The starting design was a nanobody modeled against a PadR family transcriptional regulator, lying across a surface of helices, strands and loops. All structures and binding effects described here were computed, and none was tested by experiment.

Target sequence: MDSQFKKGLLELCVLGIVYNKDCYGYELVEEVSKIINISSGTLYPLLKRLQNDKHLDYYIMESISGPPRKYYKITTIGKNYFKKQRDEWFEISNSTSNFLRGVENNGHE

Starting nanobody: QLQLVESGGGLVQAGGSMRLSCAASRNIIDDDMGWHRQAPGKQRELVAKIFDDITSYADSVKGRFTISRDNTKNTVYLQMNSLKVEDTAVYYCAAADPDTDIAYWGQGTQVTVSS

Here is the predicted structure of the unmutated complex.
């Protein structure tokens, strides 16, 4: 899969996961890996970009048993961006999949 | 592994100005840097944060406080203008490493605003 195409899908997956709950970065690596095989070296630069674009915000949470951690939270801007990108993805993927399914079926008996 | 040392706190009259500094033990160009404060009997709260050149402020300080940084000195600043008694707190510098989930606090510097 092309790296630019995969990056767009990773962005959508990250925003989808954080849409439902605040996460720290390693937790996101684990959750995204269930969908798309990735490494922390790929994910953390993406999180930095989403933060820079104001789609994610962060806060620091104290821990009883460990160091303070950085948690990511989706912003209102990020939620709106996610919904728009998700809907566009559904439209494009459905149209493309419908076309592709028909390619081999047409003219075959 | 990251040490943060705050300085510049002290006593100031209401309406006055003060500048806090936070010196970091390494390059912080890629870190999320911020200032938090804790007033007596209250929880620590975010005051301001900076990443790259994007800044964000708590509503209570917006327009009065300015966060900035000097990457050549590995230092973050908090310029506090039009100080109010309610700004009295211990101010903590914070950093979050962009490549890990780990965050760091400084030891804090006391700011006391007298009426």
């Amino acid at each position: 899969m092309d790296s630019q195409f995969k990056k767009g899908l990773l962005e959508l997956c990250v925003l989808g996961i954080v849409y439902n709950k605040d996460c720290y970065g390693y937790e996101l690596v684990e959750e995204v890996s269930k969908i798309i095989n990735i490494s922390s070296g790929t994910l953390y630069p993406l999180l930095k970009r989403l933060q820079n674009d104001k789609h994610l915000d962060y806060y620091i949470m104290e821990s009883i048993s460990g160091p303070p951690r950085k948690y990511y939270k989706i912003t209102t801007i990020g939620k709106n961006y996610f919904k728009k990108q998700r809907d566009e993805w559904f439209e494009i993927s459905n149209s493309t999949s419908n076309f592709l399914r028909g390619v081999e079926n047409n003219g075959h008996e | 592994q990251l040490q943060l040392v705050e300085s510049g706190g002290g006593l100031v009259q209401a309406g006055g100005s003060m500048r806090l500094s936070c010196a970091a033990s390494r390059n912080i160009i890629d870190d999320d840097m911020g200032w938090h404060r804790q007033a007596p009997g209250k929880q620590r709260e975010l005051v301001a944060k900076i990443f790259d050149d994007i800044t964000s402020y708590a509503d209570s300080v917006k327009g009065r406080f300015t966060i900035s940084r000097d990457n050549t000195k590995n230092t973050v600043y908090l310029q506090m203008n039009s100080l109010k008694v309610e700004d009295t707190a211990v101010y903590y510098c914070a950093a979050a490493d962009p490549d890990t989930d780990i965050a760091y606090w400084g030891q804090g510097t006391q700011v006391t605003v007298s009426s």

Residues are numbered sequentially along each chain, not by an antibody scheme. The binder's CDR1 placed Asp32 against target Lys70, while CDR2 paired Lys49 with target Asp57 and rested Phe51 on target Lys48 and Asn52. In CDR3, Asp101 and Ala103 formed backbone-to-backbone hydrogen bonds with target Lys70 and Pro68, respectively. Framework Trp105 lay against target Ile60, Glu62 and Pro68. Each trial was built on, and compared with, the best design so far, called the baseline.

## Trial 1: binder Lys49

The p.Lys49Val variant was predicted to bind far less strongly than the baseline. Lysine had formed a salt bridge with target Asp57 and had both packed against target Tyr58 and hydrogen-bonded to its backbone. The variant could not be placed reliably, probably because short, nonpolar valine could supply neither polar interaction.

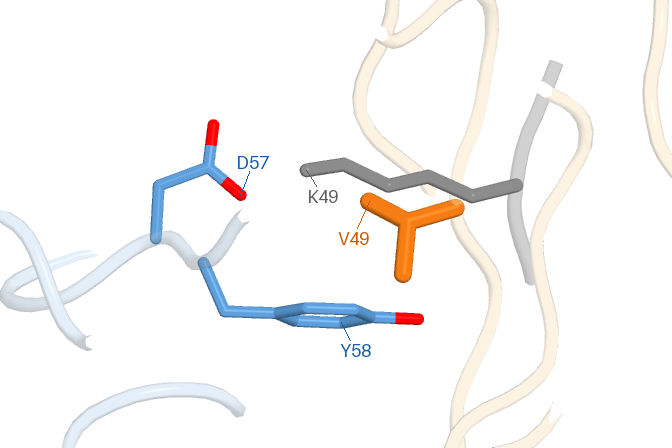
The p.Lys49Val site, with the old side chain in gray, the new one in orange, and target Asp57 and Tyr58 in blue. Here and below, any dashes link polar atoms that lie close in one sampled model; only those that persist from model to model count as bonds in the text.

## Trial 2: binder Asp32

Variant p.Asp32Val was predicted to be strongly affinity-lowering. Aspartate had tied together three target residues, through a salt bridge to Lys70, a hydrogen bond to Gln51 and packing against Tyr58. No dependable binding geometry emerged with valine, suggesting that the carboxylate was an anchor.

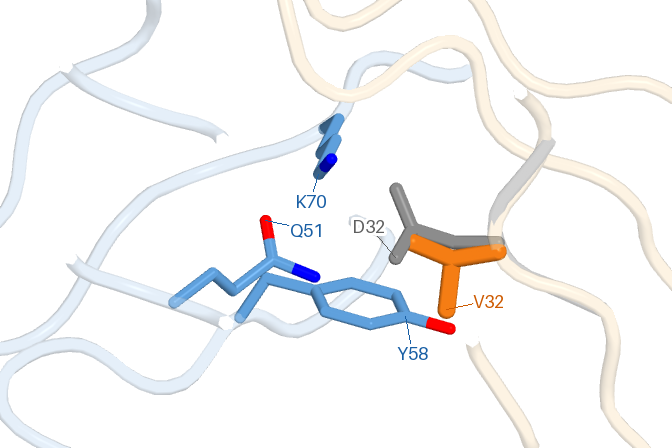
The p.Asp32Val variant superimposed on the earlier design's pose, with target Gln51, Tyr58 and Lys70.

## Trial 3: binder Thr100

For p.Thr100Gly, predicted affinity fell relative to the baseline. Threonine had only grazed target Tyr44, so lost contacts hardly explained the decline or the variant's uncertain placement. Glycine may have made CDR3 too flexible.

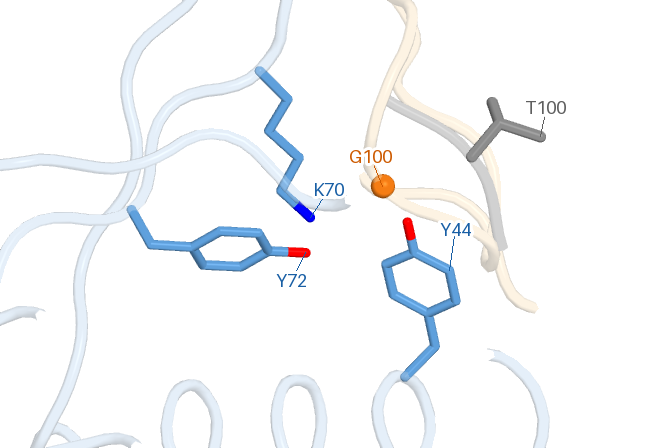
The p.Thr100Gly site with target Tyr44, Lys70 and Tyr72.

## Trial 4: binder Asp101

The p.Asp101Glu variant was expected to bind less strongly than the baseline. Aspartate had nestled against target Tyr24 and Gly25, hydrogen-bonding to Tyr44 and the backbones of Gly25, Tyr26 and Lys70. Glutamate kept the charge but gave no convincing pose, perhaps because its extra methylene did not fit.

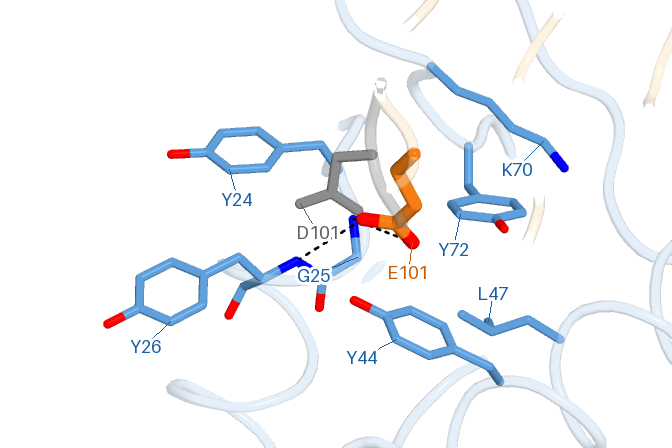
The p.Asp101Glu site with target residues including Tyr24, Gly25, Tyr26, Tyr44 and Lys70.

## Trial 5: binder Ser56

Variant p.Ser56Asp was computed to be affinity-enhancing and became the baseline. This CDR2 serine had made no consistent target contact, and the aspartate sat near target Asp57. Since like charges ordinarily repel, the contacts did not explain the gain.

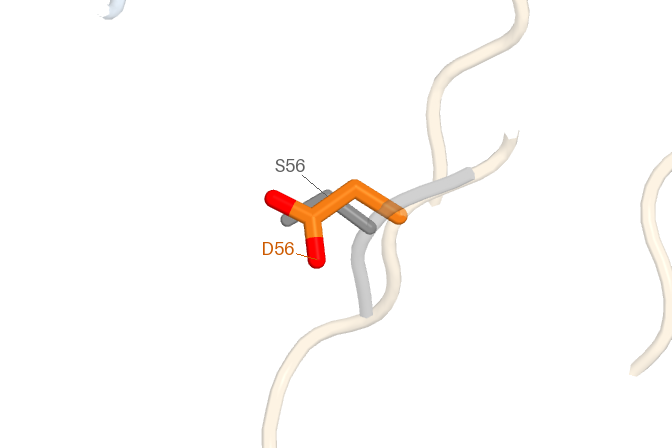
A close view of p.Ser56Asp.

## Trial 6: binder Ala96 and Asp99

With p.Ala96Val and p.Asp99Ile together, predicted affinity rose, and both mutations were carried forward. Valine kept alanine's packing against target Lys70 and also reached Ile60. Binder Asp99 had brushed target Tyr44, whereas isoleucine found no lasting partner. Meanwhile, binder Asp101 gained packing against target Lys70 but lost its packing against Tyr24 and Gly25 and its bond to the Tyr26 backbone. Added hydrophobic contact plausibly helped, but this trial could not separate the two mutations.

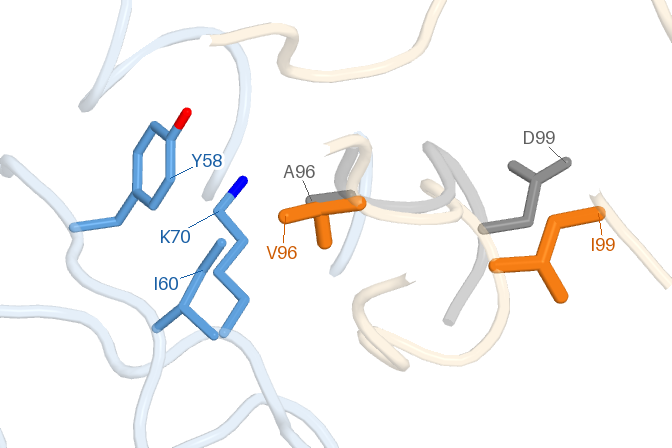
The p.Ala96Val and p.Asp99Ile sites with target Tyr58, Ile60 and Lys70.

## Trial 7: binder Val96 and Pro98

The variant combining p.Val96Ala and p.Pro98Asp was predicted to bind less strongly than the baseline. Alanine gave up the contact with target Ile60. Aspartate, replacing a proline that had skimmed target Tyr44, packed against target Lys48 and formed a salt bridge with it. Binder Asp101 traded its packing against target Lys70 for packing against Tyr44 and hydrogen bonds to Tyr44 and the Tyr26 backbone. The added polar contacts apparently did not offset what was lost.

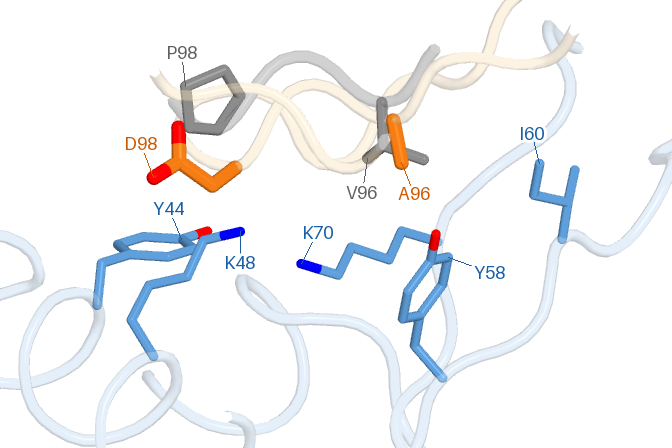
The p.Val96Ala and p.Pro98Asp sites with target Tyr44, Lys48, Tyr58, Ile60 and Lys70.

## Trial 8: binder Thr55

Variant p.Thr55Met was modeled as affinity-preserving and was not adopted. Threonine had made only glancing contact with target Lys54, and methionine made none that persisted, so the longer side chain seemed to have nothing to grip.

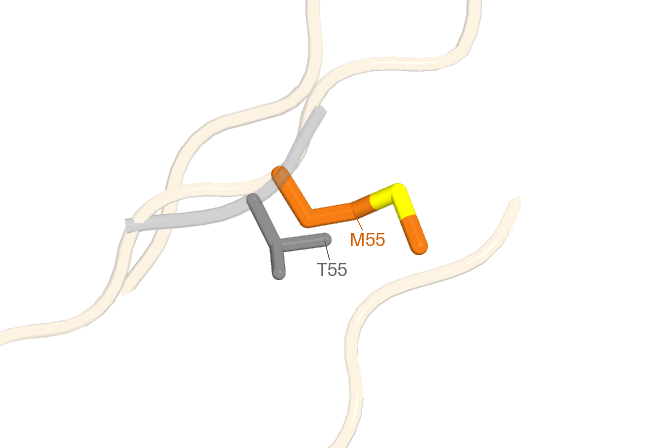
A close view of p.Thr55Met.

## Trial 9: binder Pro98

For p.Pro98Asp alone, predicted affinity stayed about level, and proline was retained. Where proline had skimmed target Tyr44, aspartate lightly touched Tyr44 and Lys48, without the salt bridge of trial 7. This pointed to p.Val96Ala as the likely cause of that earlier decline, illustrating how a single mutation helps interpret a pair.

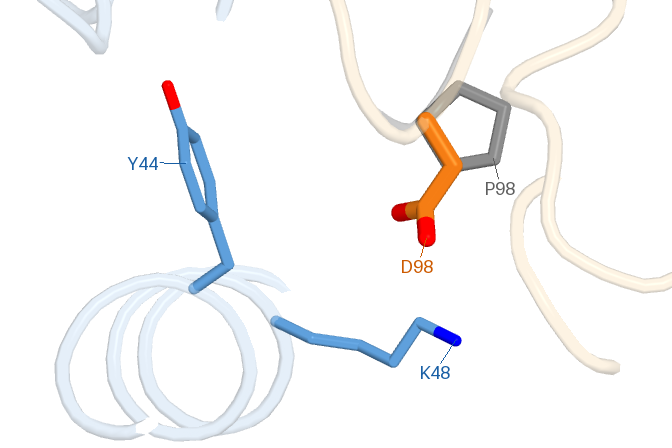
The p.Pro98Asp site with target Tyr44 and Lys48.

## Trial 10: binder Phe51

The p.Phe51Trp variant was predicted to bind more strongly and became the baseline. Phenylalanine had rested against target Lys48, Gln51 and Asn52. Tryptophan kept the Gln51 packing and hydrogen-bonded to Asn52, which also gained a bond from binder Asp52. A side chain with a polar group, here the indole NH, may have better suited this amide-bearing stretch of helix.

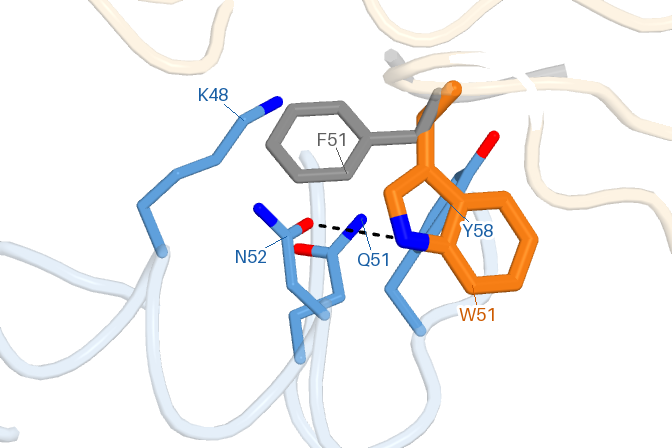
The p.Phe51Trp site with target Lys48, Gln51, Asn52 and Tyr58.

## Trial 11: binder Ala103

Variant p.Ala103Leu was computed to be sharply affinity-lowering. Alanine had fitted against target Ile60 and Pro68 while bonding backbone to backbone with Pro68. The leucine variant had no well-defined placement, suggesting that such closely paired backbones left little room for bulk.

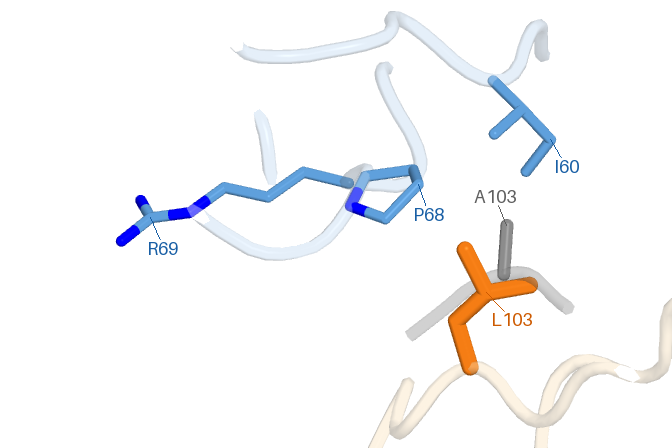
The p.Ala103Leu site with target Ile60, Pro68 and Arg69.

## Trial 12: binder Trp51

For p.Trp51Tyr, modeled affinity held roughly steady, and tryptophan stayed. Tyrosine packed against target Gln51 and Tyr58 but lacked tryptophan's bond to Asn52, while binder Asp52 gained a salt bridge to target Lys48. These changes may have balanced out.

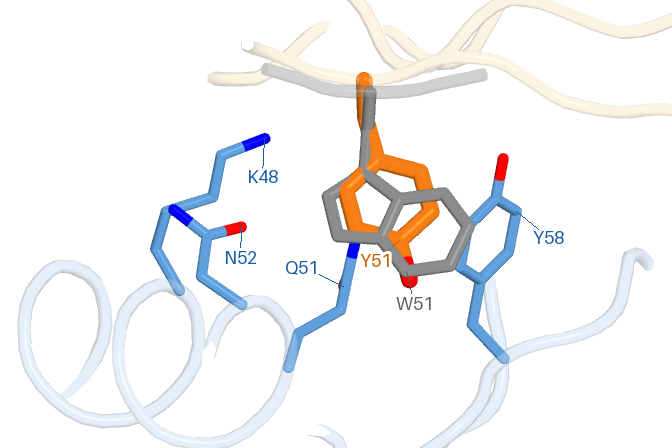
The p.Trp51Tyr site with target Lys48, Gln51, Asn52 and Tyr58.

## Trial 13: binder Lys49 and Asp101

The variant carrying p.Lys49Tyr and p.Asp101Glu was expected to bind far less strongly than the baseline. Lysine had engaged target Asp57 and Tyr58, and aspartate had held target Lys70, but the variant could not be positioned with confidence. Tyrosine lacked the charge for the salt bridge, and glutamate had already been unfavorable alone, so both mutations may have contributed.

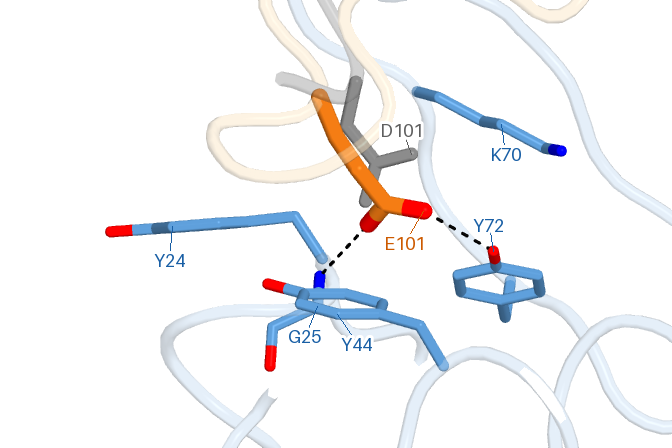
The p.Asp101Glu site with target Tyr24, Gly25, Tyr44, Lys70 and Tyr72.

## Trial 14: binder Thr55

Variant p.Thr55Gln was predicted to be affinity-preserving and was not kept. Like threonine, glutamine merely brushed target Lys54. Binder Trp51 picked up packing against target Tyr58, with no evident benefit.

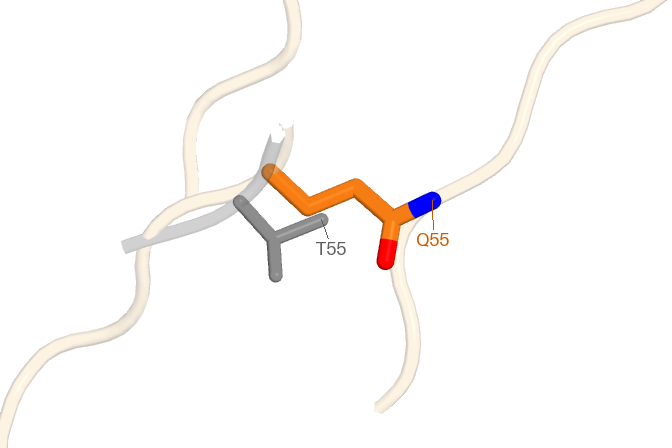
A close view of p.Thr55Gln.

## Trial 15: binder Met33

For p.Met33Val, computed affinity remained about level, leaving the baseline unchanged. Both side chains made only marginal contact with target Tyr58, so this CDR1 position probably contributed little directly.

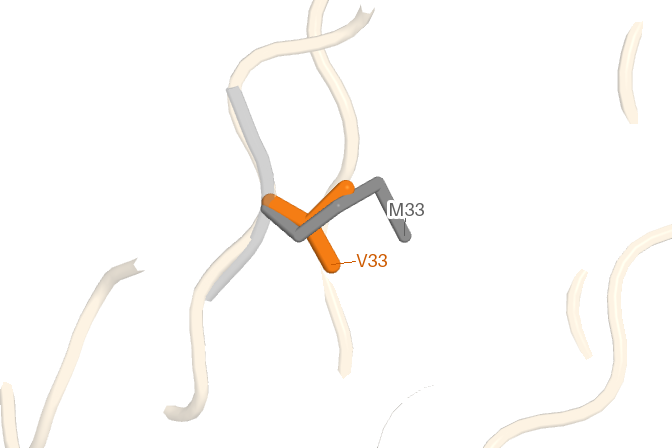
A close view of p.Met33Val.

## Trial 16: binder Asp52

The p.Asp52Glu variant was predicted to bind about as strongly as the baseline, which stood. Either acid hydrogen-bonded to target Asn52. This site apparently accommodated the extra methylene that binder position 101 had not.

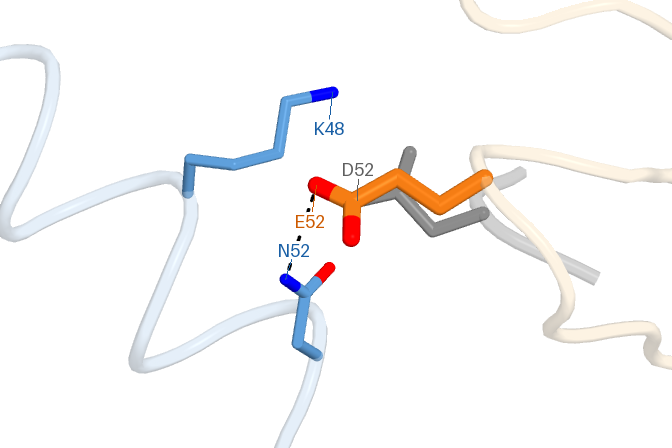
The p.Asp52Glu site with target Lys48 and Asn52.

## Trial 17: binder Trp51

Variant p.Trp51Ser was modeled as affinity-preserving and was not carried forward. Serine replaced tryptophan's packing against target Gln51 and its bond to Asn52 with a hydrogen bond to Gln51. Aromatic bulk therefore seemed dispensable. Tryptophan, tyrosine and serine all offered a polar group that phenylalanine lacked, although tyrosine showed no hydrogen bond to the target.

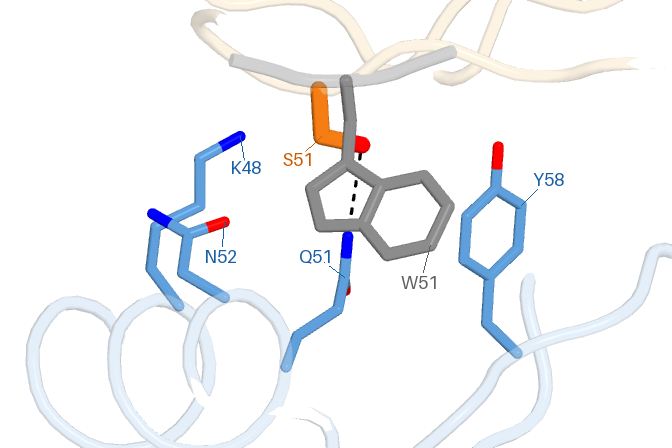
The p.Trp51Ser site with target Lys48, Gln51, Asn52 and Tyr58.

## Trial 18: binder Thr55

For p.Thr55Asp, predicted affinity was essentially unchanged, and threonine remained. Despite its complementary charge, aspartate only grazed target Lys54, as threonine had. Having a lysine nearby was not enough to produce a salt bridge.

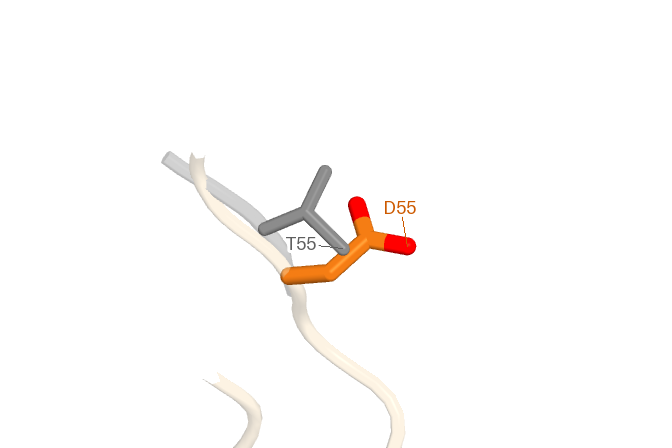
A close view of p.Thr55Asp.

## Trial 19: binder Asp30

The p.Asp30Gly variant was expected to bind about as strongly as the baseline and was not adopted. Both residues scarcely met target Lys48, suggesting that this CDR1 acid, unlike binder Asp32, was peripheral.

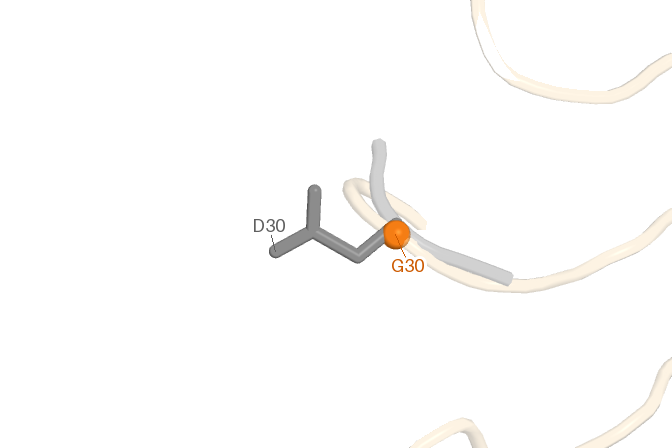
A close view of p.Asp30Gly.

## The resulting design

The best design was the baseline set in trial 10, carrying p.Phe51Trp, p.Ser56Asp, p.Ala96Val and p.Asp99Ile. It was predicted to bind far more strongly than the starting nanobody, and its interface was modeled with moderate confidence.

Final nanobody: QLQLVESGGGLVQAGGSMRLSCAASRNIIDDDMGWHRQAPGKQRELVAKIWDDITDYADSVKGRFTISRDNTKNTVYLQMNSLKVEDTAVYYCAAVDPITDIAYWGQGTQVTVSS

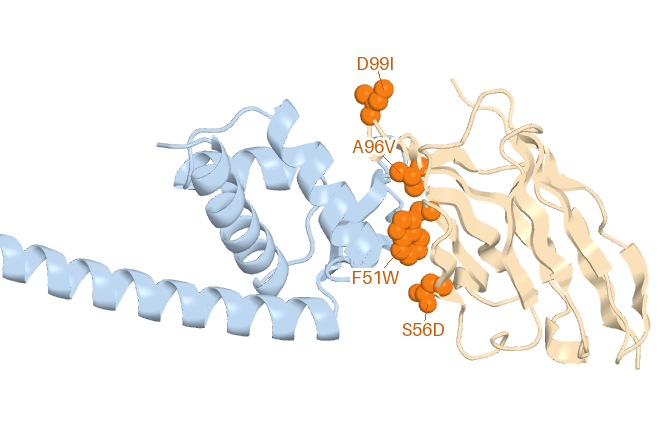
The whole final complex, with the target in pale blue, the binder in pale orange and the side chains that differ from the start as orange spheres.

## What the predictions favored

The predictions favored two charged anchors on the binder: Lys49 facing target Asp57, and Asp32 facing target Lys48, Gln51 and Lys70, both also packed against target Tyr58. In CDR3 they favored a close fit, with short Asp101 and small Ala103 pairing their backbones with target Lys70 and Pro68, and modestly sized, hydrophobic Val96 reaching target Ile60. Binder Ile54, Ile102 and Trp105 also lined the interface but were never varied.

Opposite target Gln51 and Asn52, binder position 51 appeared to need a polar group more than a particular size. Binder Asp56 was favored for reasons the contacts left unclear, and Ile99 was never assessed alone. The substitutions tried singly at binder positions 30, 33, 52, 55 and 98 made little difference. The changes to avoid, according to the predictions, were removing the charge at binder position 32 or 49, lengthening Asp101, adding bulk at Ala103 and putting glycine at position 100.